# A minibinder against thiamine diphosphokinase

The target is thiamine diphosphokinase from Lactobacillales, or possibly one domain of it.

Target sequence: MIERGIDPLVAIGDFDSLKPAELQLVRDHIKDIRQSIPEKDDTDTQLGLKVALQEHHADRLDIYGATGGRLDHFLANLWMVLEPRFKPYAPKIRMIDKQNTITFFLPGTYQIEKEPDKKYLAFVALTPMDHLTLFDEKYQLNDYQVKHPMSLASNEFVGETARFKFGSGVMCVIQSKDINRYN

Starting binder: MSKLSKEEKEKLEELKELIKERKKKGYKYKEISIEENGVILLFKNVETGKRDVIFLPAEIFIKLYKALKLN

Modelled complex:
Amino acid sequence: MIERGIDPLVAIGDFDSLKPAELQLVRDHIKDIRQSIPEKDDTDTQLGLKVALQEHHADRLDIYGATGGRLDHFLANLWMVLEPRFKPYAPKIRMIDKQNTITFFLPGTYQIEKEPDKKYLAFVALTPMDHLTLFDEKYQLNDYQVKHPMSLASNEFVGETARFKFGSGVMCVIQSKDINRYN
Amino acid sequence: MSKLSKEEKEKLEELKELIKERKKKGYKYKEISIEENGVILLFKNVETGKRDVIFLPAEIFIKLYKALKLN
């Protein structure tokens, strides 16, 4: 692990202003990664979780790039939060791309805030789930029993917040928007 | 940065927005950690002490770096 006091805007968004020594360290490490890992790595995200949560004691982890491209990779990353070693950390994990913000919840009662650019709200039960209640969303539920994993997609915020609760299982909540891909 | 594709420019702008949102919420950058399988950006909230992390898988970071290496 290499730790440097590099400005994150410099490291991510403006490599042109990196100092020569900082740039060389990044180049050397990237070269080593490319040469050592030719096969695909369902473990890249697991390593990031371990380092962020256990070594850096993160209170929130945003994972960028976990949803792009291959669907089999996305499913592997999504189901990772169900593994016993990662499940307790599920509420700290967020997966983000240009269209989606994906968050996870353990049993409880919650209020979430609408992201300004998002239109759709999905409640995705990753497991069977008891006492699912959607209090104030466009499509409500009262004390509903989810007998197997399912997606309750295309819900919407009515106001600026949404409240829900459930008694067992793992919930995935996705806020999403349409994107313009074609003419 | 002059040789970024449209897709790469969009991804870079998304990352900049994630960083700006943290600054608006009172987070300050603490460190970058270059790991075997990716890059970790660590932020700390100055009021609450909460630690917030962005993880970039190595494949994503390498693509962005290649697009910028024209310097």

Every structure and outcome here reflects how a prediction model sees the interface, and none is a laboratory measurement.

## 1. Positions 37 and 58

The binder changes from N to G at position 37 and from A to M at position 58. This variant comes out ahead of the start in the prediction and becomes the running best.

In a binder loop, N37 rests against target D44 and L47, which glycine only grazes. In helix 2, A58 hardly reaches the target, whereas methionine lies against target L25 and H29. The longer nonpolar side chain plausibly suits that helical surface, but the binder also shifts, and neither substitution can take sole credit.

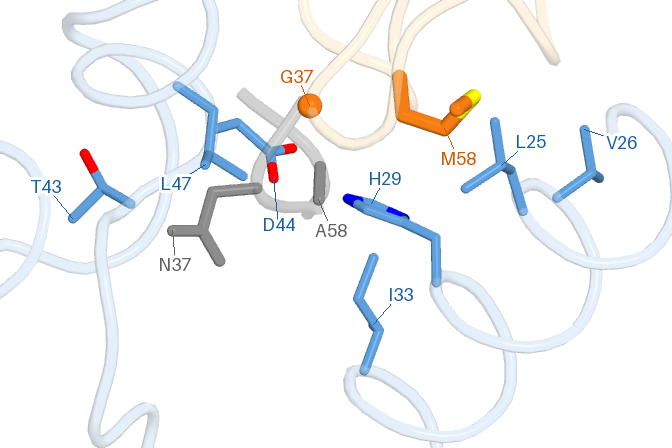
N to G at position 37 and A to M at position 58 with target L25, H29, D44 and L47, showing old side chains in gray, new ones in orange and target residues in blue. In every panel, a dashed line is a polar contact in that particular model; some don't hold up in repeat predictions, and the text doesn't count them.

## 2. Positions 31 and 43

With E to I at position 31 and F to M at position 43, the design is a far poorer predicted binder than the running best.

Beforehand, binder E31 in strand 1 meets target M1, and binder F43 in strand 2 meets target P8. The variant cannot be placed reliably, so its contacts are unknown. Losing either the charge or the rigid ring could be responsible.

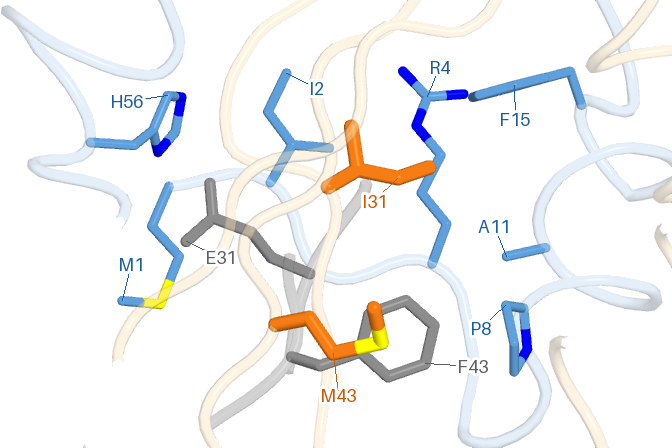
E to I at position 31 and F to M at position 43, overlaid on the earlier pose, with target M1 and P8.

## 3. Positions 29 and 53

Substituting Y to I at position 29 and V to I at position 53 leaves the prediction about level, and neither is kept.

In strand 1, binder Y29 covers target G5 through P8, while isoleucine reaches only P8. In strand 3, binder I53 keeps valine's backbone hydrogen bonds and its packing against target A52, A58 and L61, and adds H56. That site appears to accommodate a slightly larger hydrophobic group.

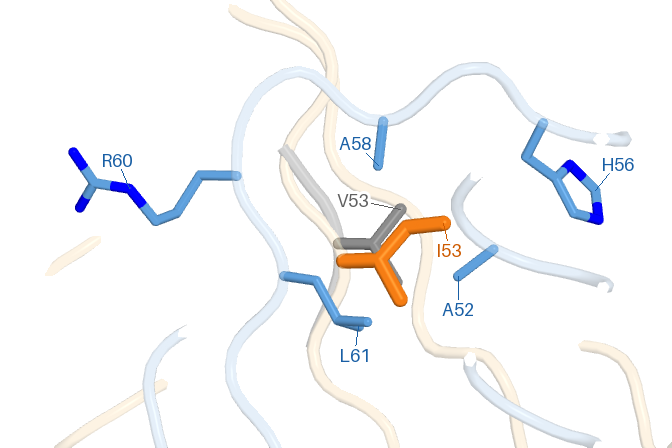
V to I at position 53, with target A52, H56, A58 and L61.

## 4. Positions 40 and 64

Together, I to L at position 40 and L to E at position 64 are expected to hurt, so the running best stands.

In strand 2, binder L40 still meets target V51 and A52 but trades H56 for G48. Binder L64 brushes target I12, while glutamate finds no lasting partner. The binder shifts, and its K16 and I19 leave target L9. Either the altered branching or a charge near a nonpolar surface could explain the decline.

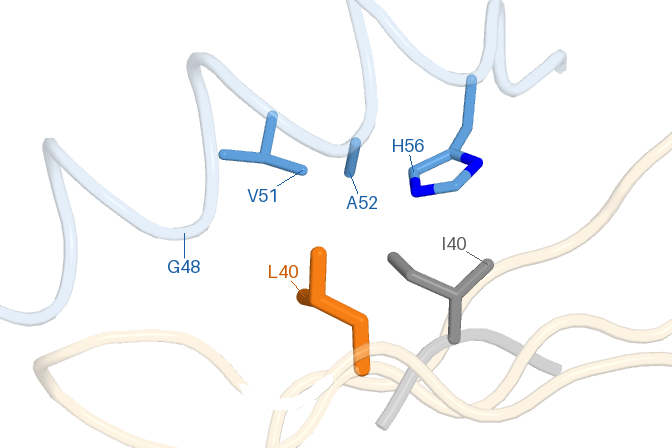
I to L at position 40, with target G48, V51, A52 and H56.

## 5. Positions 10 and 19

Helix 1 receives E to L at position 10 and I to M at position 19. By the model, binding is about as likely as before, and the running best is unchanged.

Binder E10 only skims target Y64 and K98, so little seems lost when leucine makes no stable contact. Binder M19 lies against target P8 and L9 just as isoleucine does, a conservative hydrophobic exchange.

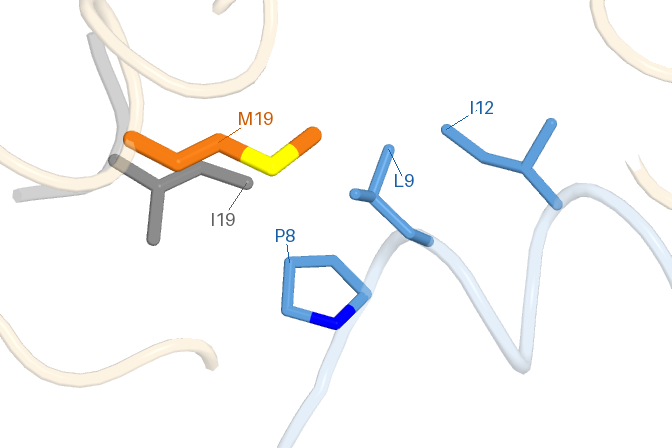
I to M at position 19, with target P8, L9 and I12.

## 6. Position 52

A single substitution, D to P at position 52, comes out far behind in the prediction and is dropped.

Binder D52 forms a salt bridge with target R60; with proline, the model finds no convincing arrangement. The flanking binder residues, R51 and V53, hydrogen bond to the target's backbone. Proline removes the charge, lacks an amide hydrogen and restricts backbone angles, so it probably disturbs this strand pairing as well.

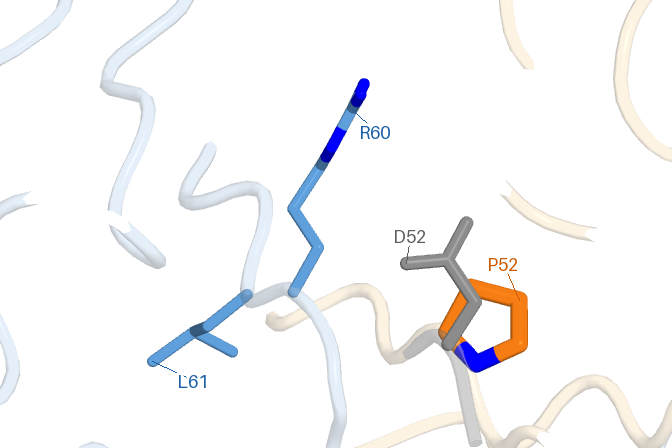
D to P at position 52, with target R60 and L61.

## 7. Positions 12 and 55

Combining L to S at position 12 with F to R at position 55 makes binding much less likely, by the model. Neither carries forward.

Binder S12 gives up only a marginal contact with target L9. In strand 3, binder R55 retains the backbone bonds to target D62 and Y64, stays against G48 and adds a hydrogen bond to the D44 backbone. However, the binder moves, and its K11 and E14 lose their hydrogen bonds to target Y64. A charge may fit poorly in the ring's place, or serine may weaken helix 1.

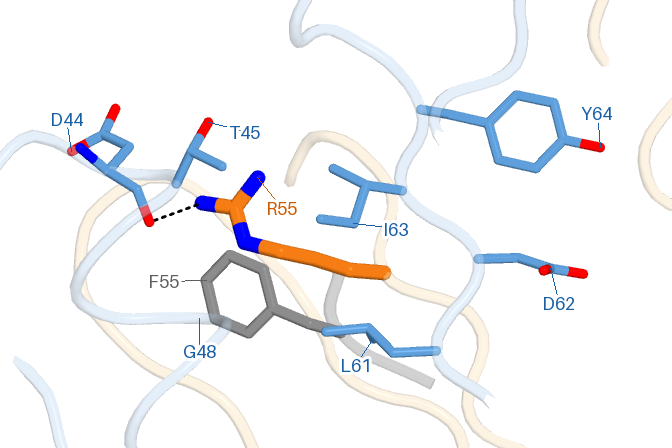
F to R at position 55, with target D44, G48, D62 and Y64.

## 8. Positions 43 and 53

This variant carries F to L at position 43 and V to K at position 53. It is a much poorer predicted binder and is set aside.

In the running best, binder F43 touches target P8, and binder V53 nestles among target A52, A58 and L61. The variant has no dependable placement. Burying lysine's charge in that nonpolar site is a likely cost, though its effect is not isolated.

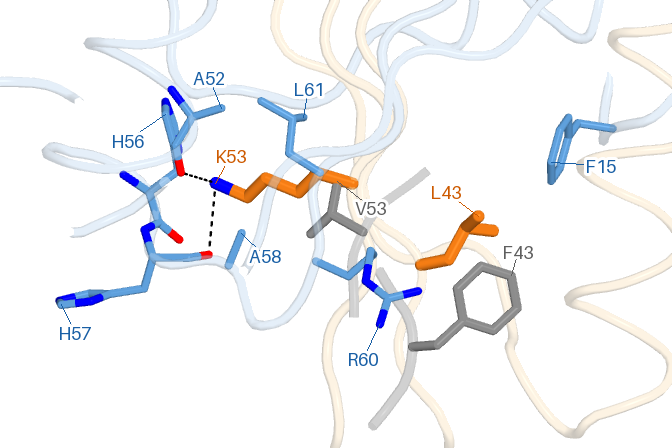
V to K at position 53 and F to L at position 43, with target F15, A52, A58 and L61.

## 9. Positions 34 and 36

The pair I to K at position 34 and E to L at position 36 is expected to hurt greatly and is not kept.

Binder I34, in strand 1, sits against target L18 and E22, while binder E36, in the following loop, meets target L25 and L47. Lysine might seem a good partner for E22, yet no trustworthy complex emerges. Hydrophobic packing may matter more here than a possible charge pair.

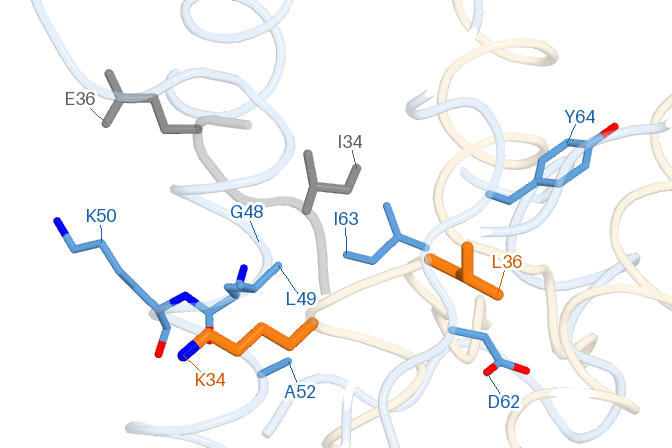
I to K at position 34 and E to L at position 36, overlaid on the earlier pose, with target G48, A52, D62 and Y64.

## 10. Positions 30 and 56

The prediction hardly moves with K to V at position 30 and L to M at position 56, so the running best stays.

Either side chain at binder position 30 only grazes target E3. In strand 3, M56 makes lighter contact with target Y64 than leucine does, while binder F55 picks up target T45. These small differences may offset one another.

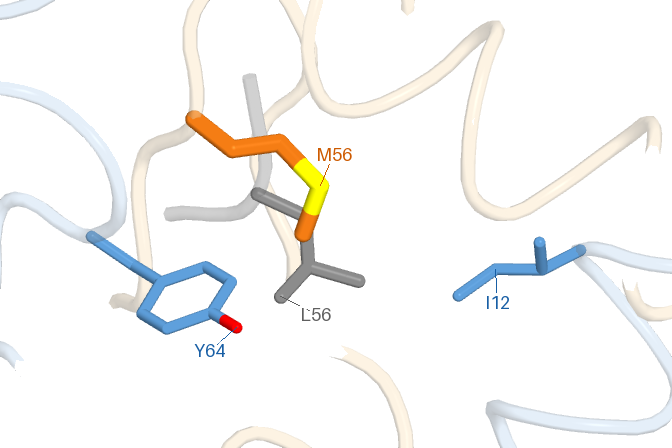
L to M at position 56, with target I12 and Y64.

## 11. Position 34

On its own, I to E at position 34 falls far behind in the prediction, and isoleucine is retained.

Binder I34 contacts target L18 and E22, whereas the glutamate variant cannot be positioned with confidence. Glutamate would remove hydrophobic surface and bring a negative charge near E22. Since the lysine variant also fares badly, the loss of nonpolar packing is the simplest shared explanation.

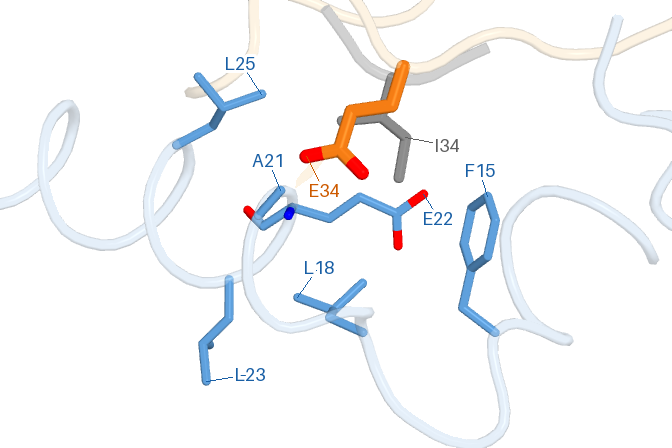
I to E at position 34, overlaid on the earlier pose, with target L18, E22 and L25.

## 12. Positions 28 and 29

Strand 1 takes K to Y at position 28 and Y to L at position 29. The result is a better predicted binder and the new running best.

Binder position 28 has no consistent target contact before or after. Binder L29 keeps target P8 but releases G5, I6 and D7. Elsewhere, binder F61 gains target V26 while some other packing disappears. These contacts do not explain the improvement, especially as isoleucine at position 29 also reaches only P8 in a variant that ties.

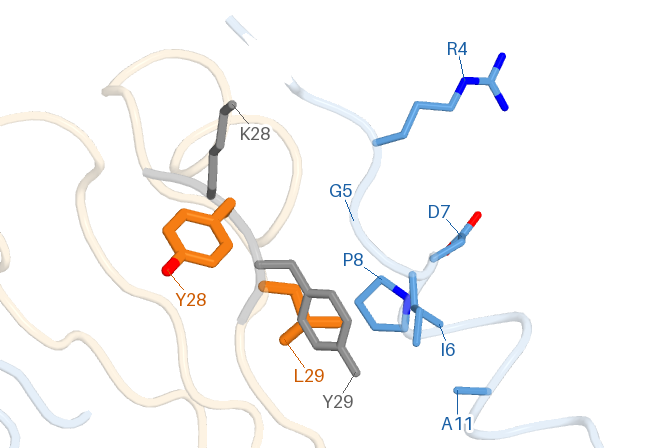
K to Y at position 28 and Y to L at position 29, with target G5, I6, D7 and P8.

## 13. Position 11

The substitution K to I at position 11 is expected to help, and it joins the running best.

In helix 1, binder K11 makes only glancing contact with target Y64, whereas isoleucine settles against it. A compact hydrophobic side chain probably complements the aromatic ring better than a flexible, charged one. Farther away, binder Y65 gains target I30, and binder I40 loses target A52.

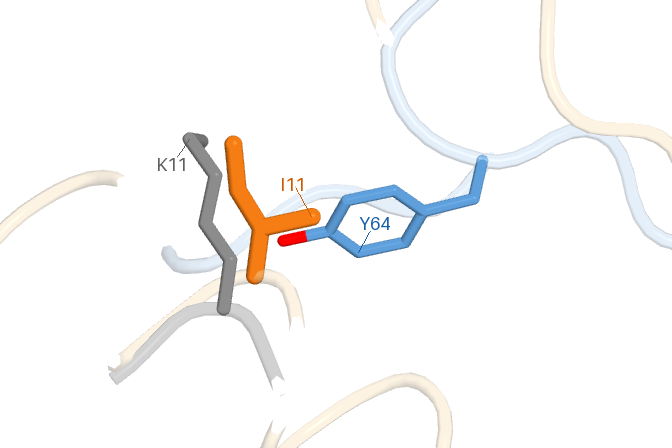
K to I at position 11, with target Y64.

## 14. Positions 14 and 16

With E to L at position 14 and K to R at position 16, the design is less likely to bind, by the model. Both are discarded.

Binder E14 hydrogen bonds to target Y64 and lies against K98. Leucine touches target Y64, I96 and D97 but cannot make that bond. Also in helix 1, R16 exchanges lysine's contact with target I12 for P8 and a hydrogen bond to the I6 backbone. The lost bond to Y64 may outweigh these gains.

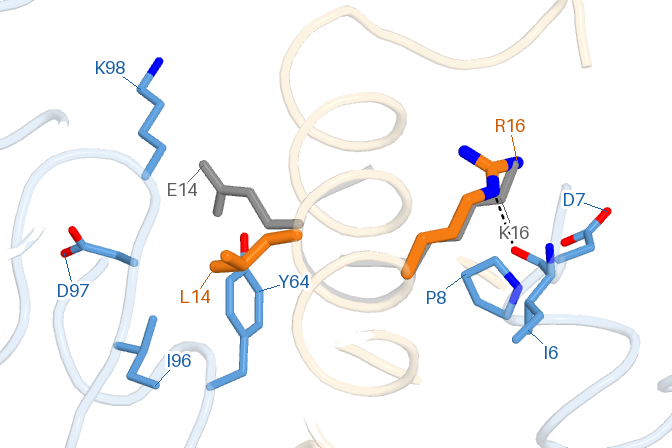
E to L at position 14 and K to R at position 16, with target I6, P8, Y64 and K98.

## 15. Positions 14 and 52

Pairing E to M at position 14 with D to G at position 52 gives a far poorer predicted binder, leaving the running best in place.

Like leucine, binder M14 touches target Y64 and D97 without the hydrogen bond. At binder position 52, aspartate and glycine both only skim target R60, so any cost from glycine may come from loosening strand 3. The binder also shifts, and the two effects cannot be separated.

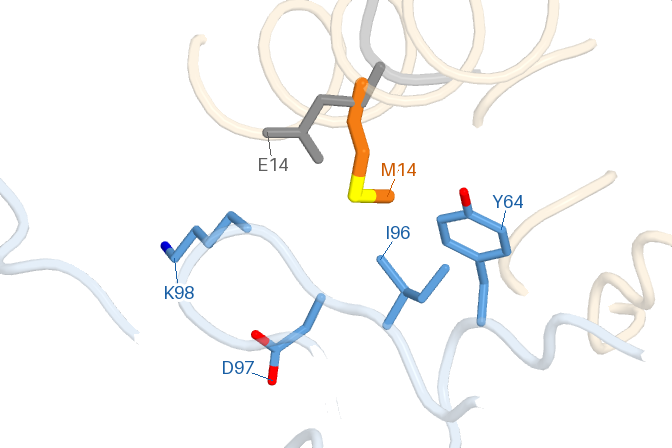
E to M at position 14, with target Y64, D97 and K98.

## 16. Positions 34 and 58

Here I to E at position 34 accompanies M to P at position 58. The variant comes out far behind in the prediction and is not adopted.

Binder I34 lies against target L18, E22, L25 and V26. In the shifted complex, glutamate leaves that patch, meeting target I33 and hydrogen bonding to H29. Binder position 58 moves from target H29 to D44. The new bond apparently cannot replace the lost packing, consistent with variant 11.

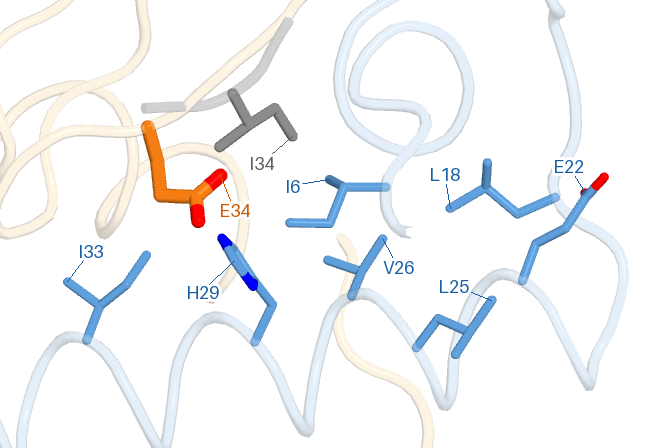
I to E at position 34, with target L18, E22, L25, V26 and H29.

## 17. Position 58

Alone, M to P at position 58 is expected to hurt, so methionine stays.

Binder M58 rests on target H29, while proline scarcely reaches target D44. The binder shifts, and its Y65 loses target V26. Proline, like the original alanine, probably lacks the reach to engage H29. The milder decline suggests that glutamate at position 34 adds a penalty of its own in variant 16.

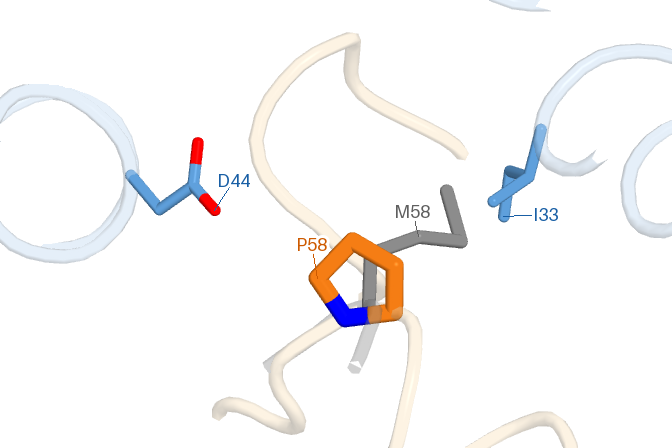
M to P at position 58, with the old binder overlaid on the new pose and target I33 and D44 drawn.

## What the predictions favor

The overall best is variant 13, a far better predicted binder than the start, with a confidently modelled interface. It carries the new residues I11, Y28, L29, G37 and M58.

Final binder: MSKLSKEEKEILEELKELIKERKKKGYYLKEISIEEGGVILLFKNVETGKRDVIFLPMEIFIKLYKALKLN

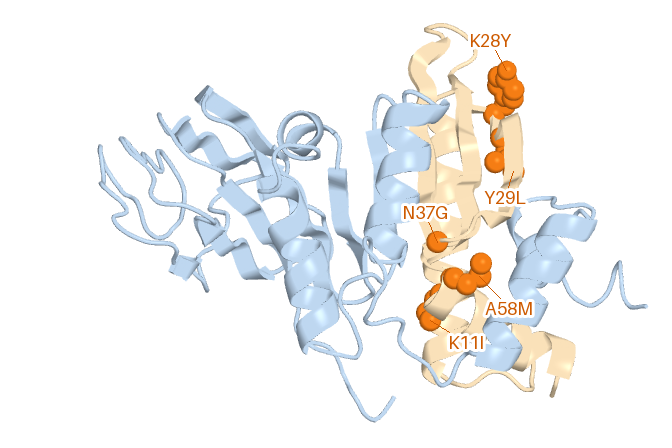
The final complex, with the target in pale blue, the binder in pale orange and side chains that differ from the start as orange spheres.

The predictions favor a regular strand 3, in which binder R51, V53 and F55 pair with the backbone of target D59, R60, D62 and Y64. Valine or isoleucine suits binder position 53, and phenylalanine suits position 55. Variants with a positive charge at either site, or with proline or glycine at position 52, fall far behind, although only proline is tested alone.

Around target Y64, the model prefers hydrophobic packing from binder I11 and appears to prefer a hydrogen-bonding glutamate at position 14 over a nonpolar residue.

Along target L18 to I30, it favors nonpolar side chains with enough reach: binder I34 and M58, supported by F61, I62 and Y65. The choices to avoid there are a charge at position 34, particularly glutamate, and proline at position 58.